# Side-chain replacements in a nanobody against a PsiF repeat-containing protein

The surface that the nanobody covered on its target, a PsiF repeat-containing protein, was largely helical and rich in charge. Lysines, arginines and acidic residues lay beside a nonpolar patch of phenylalanine, leucine, alanine and valine, and a loop contributed two aspartates.

Target sequence: MNKRPPLSLIAAFFVAGLAVSPGHAQAPVPCEDMLKDLRAKMTTAKLSDADKAKVQALEAKGVERCNADDDKRANEFFTQALKVLGN

Starting nanobody: EVQLVESGGGLVQAGGSLRLSCAASGFTYPIYYMDWYRQAPGKQRVVVASIDSGGETSYSNSVKGRFTISRDNAKNTVYLQMNSLKPEDTAVYYCAALLITATLTVPEYWGQGTQVTVSS

Structure prediction before any mutation:
Amino acid sequence: MNKRPPLSLIAAFFVAGLAVSPGHAQAPVPCEDMLKDLRAKMTTAKLSDADKAKVQALEAKGVERCNADDDKRANEFFTQALKVLGN
Amino acid sequence: EVQLVESGGGLVQAGGSLRLSCAASGFTYPIYYMDWYRQAPGKQRVVVASIDSGGETSYSNSVKGRFTISRDNAKNTVYLQMNSLKPEDTAVYYCAALLITATLTVPEYWGQGTQVTVSS
């Protein structure tokens, strides 16, 4: 009758590999690649002047972080810029 | 009215520590990022530390492991703990708030800056 294993038994199966992964094991998307993609989409996009200014402002903030070797934060800005483009 | 007020700058010997504060007031929308920038004489202003609304932090390579950004949401105040200071950390430090509106505009607000001088 409706017997499930206790959660404590499931919790006892822990992965022995508690490796704290350094950034080299799983790197984020390089911010330079995401910037290249954003710029390519900009050249084919048909945007109002206002929307173009929004993309450019977000891109500038992403570039600041990319230049500071903060690819994750840079890519967050680039993602917001892609939202303006309809992505 | 929106205001950002920095404090905590000063003169310190190399190897020493300082804690900067930035009190934010007058914001009617959530602040997306609170940042610390610095500008050394004759140099471009650069970001050194950032904290988002969820508390995630980031740092430039030049300050990683020495500087810590934190936020007190109840006080709307951001801190920069600066340890192991070097003469090359000498700069005016600026607090900045970045909003991202629902229409994806990016208003920026800046404090007046606070001088940090690290003597050798």

All structures and effects on binding described here were computed, not measured. Residues are numbered sequentially along each chain rather than by an antibody scheme, and CDR1 to CDR3 denote the binder's variable loops. Each round made replacements in the running best, initially the starting nanobody, and only improvements on it were carried forward.

## 1. Ile51Asp and Ile100Val

Binder Ile51 in CDR2 grazed target Arg73, while Ile100 in CDR3 rested against target Phe77 and Gln80. Following both replacements, the nanobody was predicted to bind far more weakly. No reliable complex emerged, leaving the cause unclear, although a charge at the hydrophobic position 51 may have disturbed the fold.

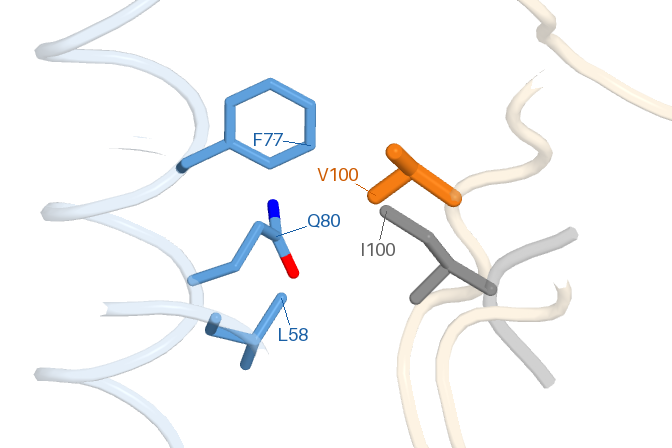
Ile100Val, with the old side chain gray, the new one orange, and target Leu58, Phe77 and Gln80 blue. Here and below, any dashes link polar atoms that lie close in one sampled model; some don't hold up in repeat predictions, and the text doesn't count them.

## 2. Tyr33Trp and Glu56Asp

Tyr33 in CDR1 lay against target Arg73 and Phe77 and hydrogen-bonded to Glu76. Glu56 in CDR2 formed a salt bridge with target Lys72 and a backbone hydrogen bond with Arg73. As a result of these replacements, much predicted affinity was lost. The variant could not be placed confidently; the bulkier ring or the shorter acid might have been responsible.

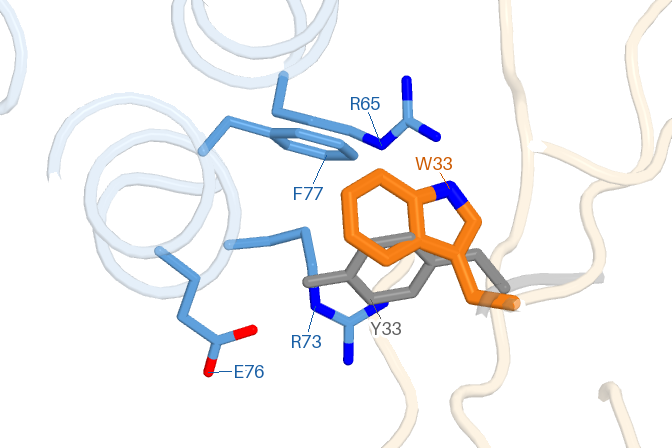
Tyr33Trp laid onto the earlier pose, with target Arg65, Arg73, Glu76 and Phe77.

## 3. Thr57Pro

Thr57 in CDR2 only brushed target Arg73. In modelled binding, the Thr57Pro variant was improved, and it became the running best. Proline's contact was equally marginal and did not explain the gain, but its ring may have steadied the backbone between binder Glu56 and Ser58, which both engaged the target.

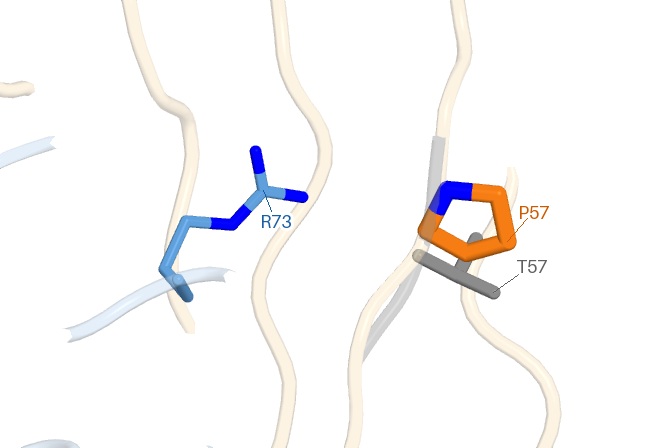
Thr57Pro beside target Arg73.

## 4. Thr103Ala and Thr105Ile

Both CDR3 threonines met target Lys54, Thr103 through a backbone hydrogen bond and Thr105 through packing. Once the replacements were introduced, the nanobody became a weaker binder in the prediction. The backbone bond passed to binder Ala102, Ile105 found no stable partner, and binder Leu104 left target Lys83 and Val84. The pair had probably reseated the loop.

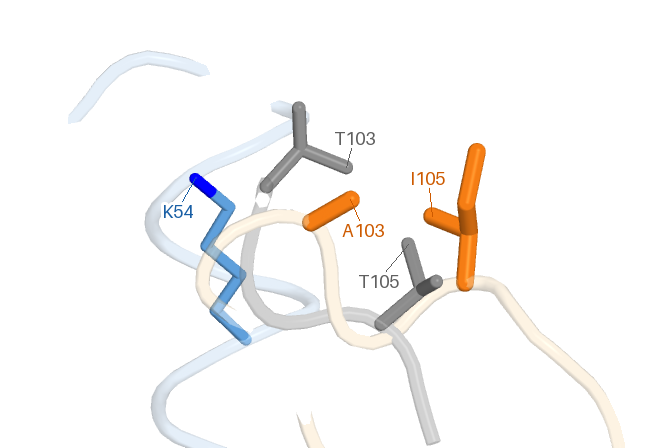
Thr103Ala and Thr105Ile near target Lys54, with the old binder laid onto the new pose.

## 5. Thr103Gly

Binder Thr103, with its backbone bond to target Lys54, was next replaced alone. Following Thr103Gly, the nanobody was computed to bind far more weakly. The pose shifted, the bond disappeared, and binder Leu104 exchanged target Lys83 and Val84 for target Ala50. In this sequence background, glycine's flexibility may have let CDR3 slip.

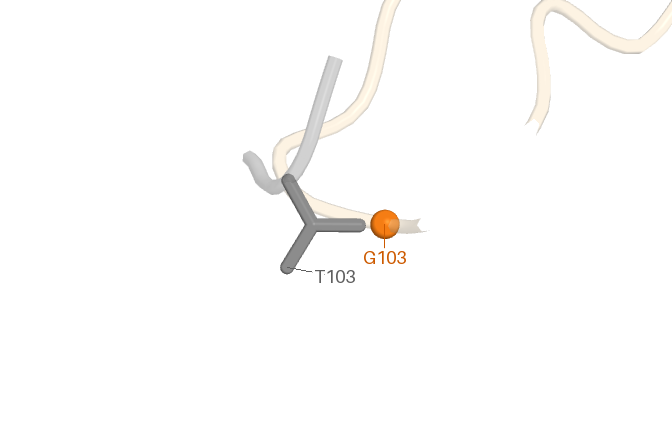
Thr103Gly, with the old binder laid onto the new pose and no target residue near enough to draw.

## 6. Tyr33Glu

Binder Tyr33 spanned target Arg73, Glu76 and Phe77. As a result of Tyr33Glu, predicted affinity was lost. Glutamate formed salt bridges with target Arg65 and Arg73 and still touched Phe77, but the Glu76 hydrogen bond was gone. The new charge pairs apparently could not substitute for tyrosine's ring and hydroxyl.

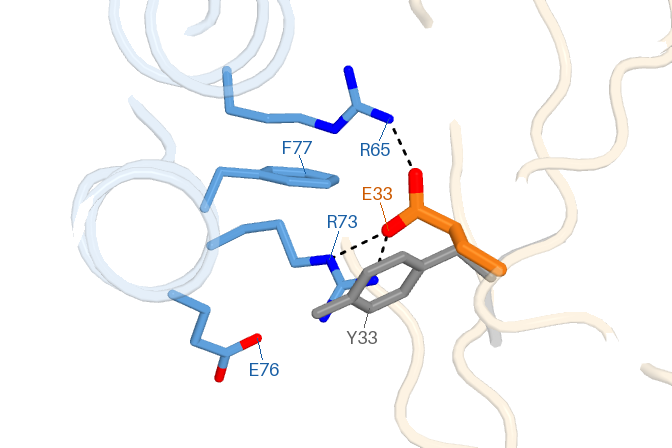
Tyr33Glu among target Arg65, Arg73, Glu76 and Phe77.

## 7. Pro107Ser and Glu108Gln

In CDR3, Pro107 had no lasting target contact, whereas Glu108 formed a salt bridge with target Lys61. Predicted binding of the double variant was improved, and both replacements joined Pro57 in the running best. Gln108 hydrogen-bonded to the same lysine, and binder Tyr32 gained a hydrogen bond to target Gln80. The loop may have settled more favorably, though neither replacement could be credited alone.

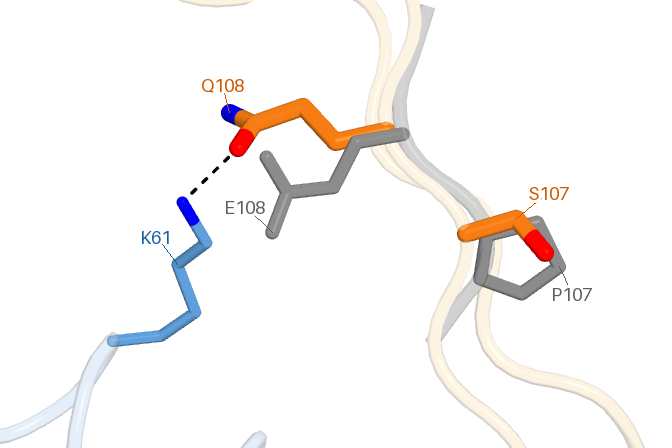
Pro107Ser and Glu108Gln with target Lys61.

## 8. Thr103Gly with Ser107 and Gln108 present

Binder Thr103 still held target Lys54 through a backbone hydrogen bond. Once Thr103Gly was introduced here, modelled binding became neither appreciably tighter nor weaker, so threonine stayed. Unlike in round 5, glycine preserved the bond, suggesting that its effect depended on the rest of CDR3.

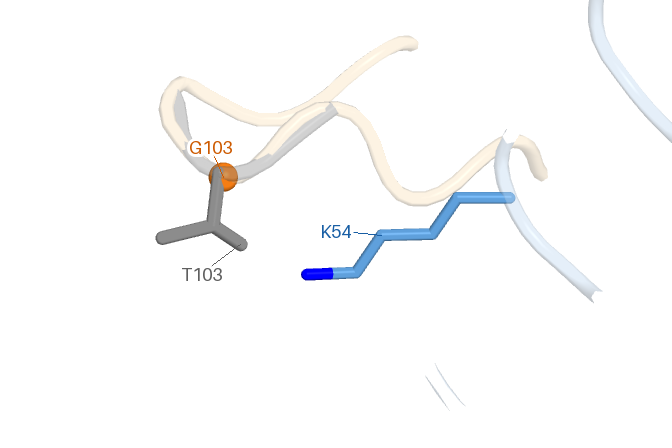
Thr103Gly beside target Lys54.

## 9. Pro57Tyr

Binder Pro57 made only glancing contact with target Arg73. Following Pro57Tyr, the nanobody was expected to bind more weakly. Tyrosine scarcely engaged that arginine, and neighboring binder Ser58 lost its packing against it, consistent with proline shaping CDR2.

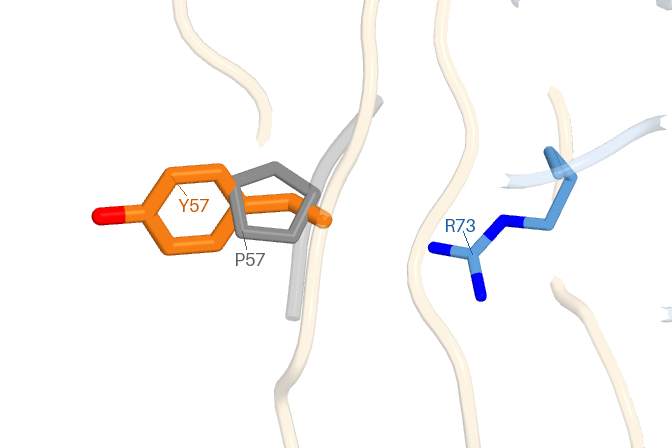
Pro57Tyr beside target Arg73.

## 10. Glu56Lys and Ser58Glu

In CDR2, Glu56 paired with target Lys72, and Ser58 hydrogen-bonded to target Asp70 and Arg73. As a result of the replacements, computed affinity fell sharply. No dependable pose was obtained, but repulsion was plausible, since each new charge matched that of a former partner, Lys72 or Asp70.

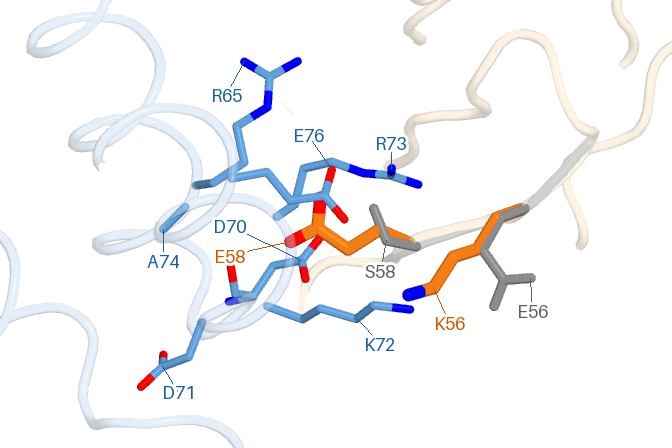
Glu56Lys and Ser58Glu laid onto the earlier pose, with target residues including Asp70, Lys72 and Arg73.

## 11. Tyr32Asp

Tyr32 in CDR1 leaned on target Gln80 and hydrogen-bonded to it. In predicted binding, the Tyr32Asp variant was improved, and it became the running best. Aspartate made no persistent target contact, so the contacts did not explain the gain. Longer-range attraction to the site's basic residues was one possibility.

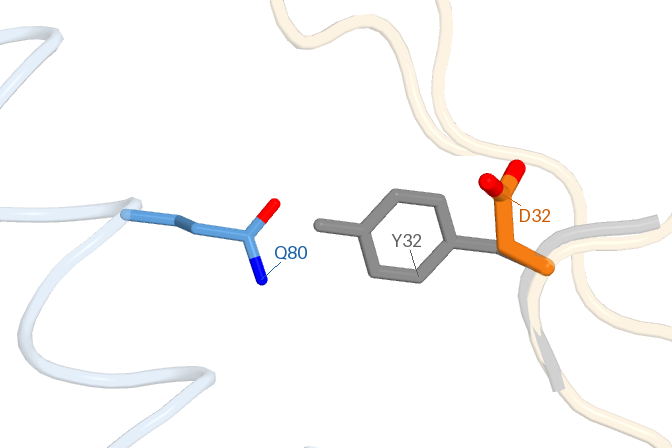
Tyr32Asp with target Gln80.

## 12. Tyr33Asn

Binder Tyr33 retained its contacts with target Arg73, Glu76 and Phe77. Once Tyr33Asn was introduced, the nanobody became a weaker binder in the model. Asparagine hardly reached Arg73 or Phe77, and binder Asp52 lost its salt bridge to that arginine, which the aromatic ring may have helped to position.

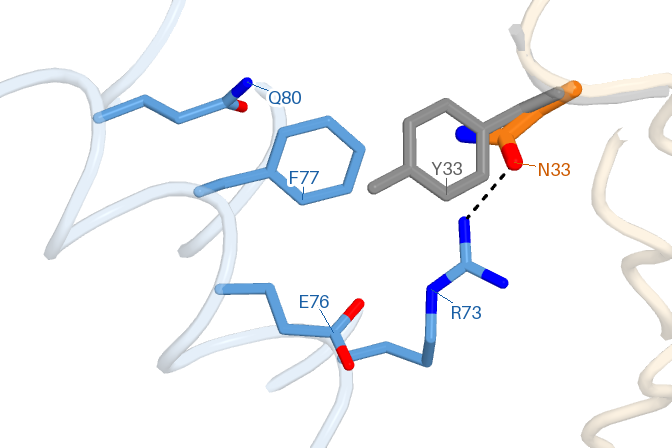
Tyr33Asn with target Arg73, Glu76, Phe77 and Gln80.

## 13. Asp35Tyr and Thr105Val

Asp35 in CDR1 formed a salt bridge with target Arg65, while Thr105 in CDR3 now just skimmed target Lys54. Following these replacements, the nanobody was predicted to bind far more weakly. Its placement was uncertain. Exchanging a paired acid for a bulky ring seemed the likelier cause, but was not tested alone.

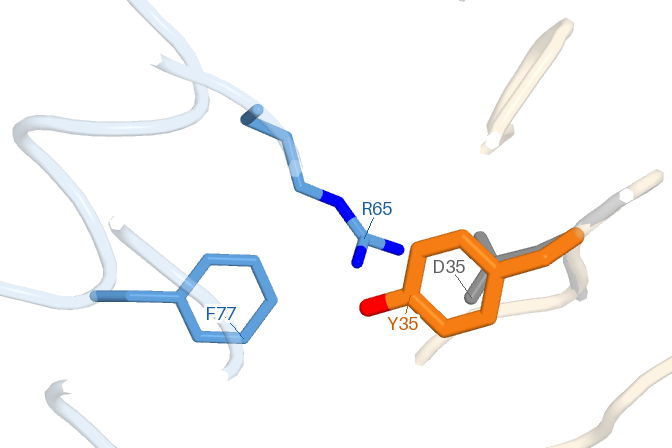
Asp35Tyr laid onto the earlier pose, with target Arg65 and Phe77.

## 14. Ser50Trp and Leu104Asp

Ser50 in CDR2 lightly touched target Arg65 and Arg73, and Leu104 in CDR3 nestled against target Gln80, Lys83 and Val84. As a result of the replacements, much modelled affinity was lost. Trp50 contacted target Arg65, Ala68, Asp70 and Arg73, but binder Tyr33 lost its hold on target Arg73 and Glu76. Asp104 hydrogen-bonded to target Gln80 and left Lys83. Crowding by tryptophan and a charge beside the nonpolar Val84 could both have contributed.

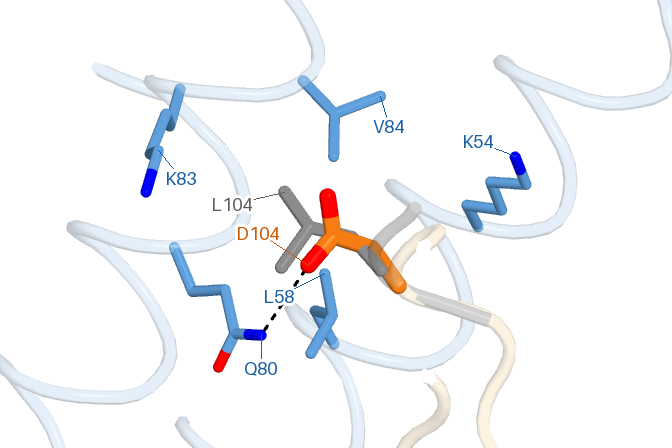
Leu104Asp with target Lys54, Leu58, Gln80, Lys83 and Val84.

## 15. Tyr33Phe and Ser50Glu

Binder Tyr33 hydrogen-bonded to target Glu76, while binder Ser50 grazed target Arg65 and Arg73. Computed binding of the double variant was impaired. Phe33 kept the packing against target Arg73 and Phe77 but lacked the hydrogen bond, and Glu50 formed salt bridges with both arginines. The missing hydroxyl, or the cost of burying glutamate, may have outweighed those bridges.

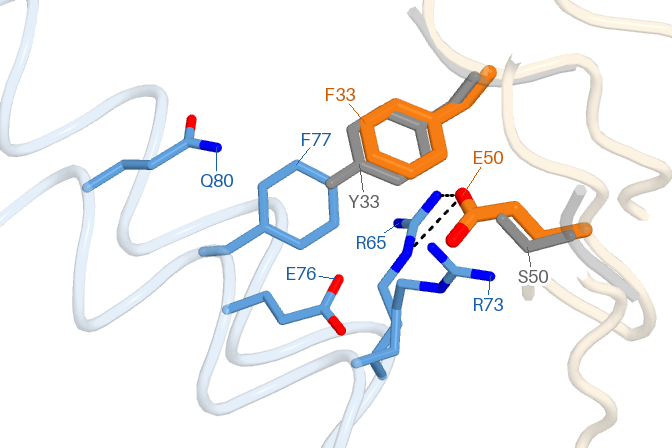
Tyr33Phe and Ser50Glu with target Arg65, Arg73, Glu76, Phe77 and Gln80.

## 16. Thr103Ser and Gln108Glu

In CDR3, Thr103 and Gln108 hydrogen-bonded to target Lys54 and Lys61, respectively. Once both were replaced, predicted binding remained about the same, and the running best stood. Serine kept the backbone bond and glutamate restored the salt bridge, suggesting that either glutamine or glutamate suited position 108.

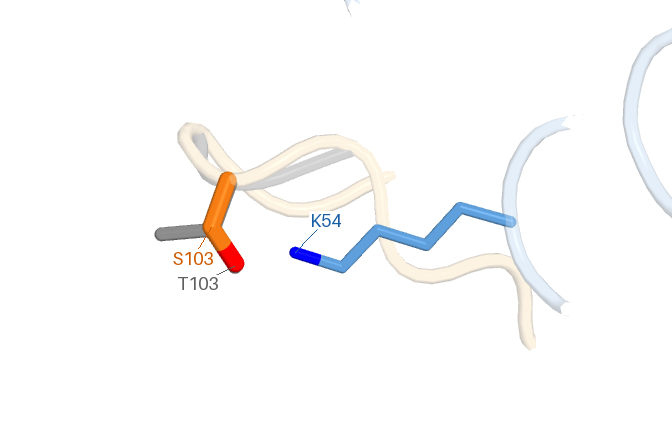
Thr103Ser beside target Lys54.

## The final design and the target's preferences

The best design overall carried Tyr32Asp, Thr57Pro, Pro107Ser and Glu108Gln. It was predicted to bind far better than the start, with a confidently modelled interface.

Final nanobody: EVQLVESGGGLVQAGGSLRLSCAASGFTYPIDYMDWYRQAPGKQRVVVASIDSGGEPSYSNSVKGRFTISRDNAKNTVYLQMNSLKPEDTAVYYCAALLITATLTVSQYWGQGTQVTVSS

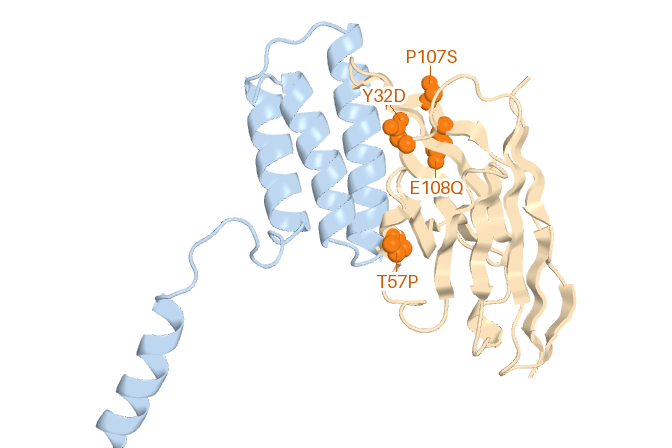
The final complex, with the target pale blue, the binder pale orange, and side chains differing from the start as orange spheres.

The predictions favored tyrosine at binder position 33, its ring against target Arg73 and Phe77 and its hydroxyl available to Glu76. Around it, binder Asp35, Asp52 and Glu56 paired with target Arg65, Arg73 and Lys72, respectively. CDR2 retained small serines at 50 and 58 and benefited from proline at 57, while framework Tyr37 and Val47 covered target Glu64 and Arg65.

In CDR3, the hydrophobic Leu98, Ile100, Leu104 and Val106 covered target Phe77, Val84, Ala57 and Leu58. A backbone bond at binder position 103 held target Lys54, and a polar side chain at 108 met target Lys61. Aspartate was preferred to tyrosine at binder position 32 despite lacking a steady contact.

The predictions disfavored replacing Tyr33, even for extra salt bridges, and dislodging CDR3 from target Lys83 and Val84. On the less certain evidence of paired replacements, they also argued against bulky rings at binder positions 35 and 50, lysine at 56, and acids at 51, 58 and 104.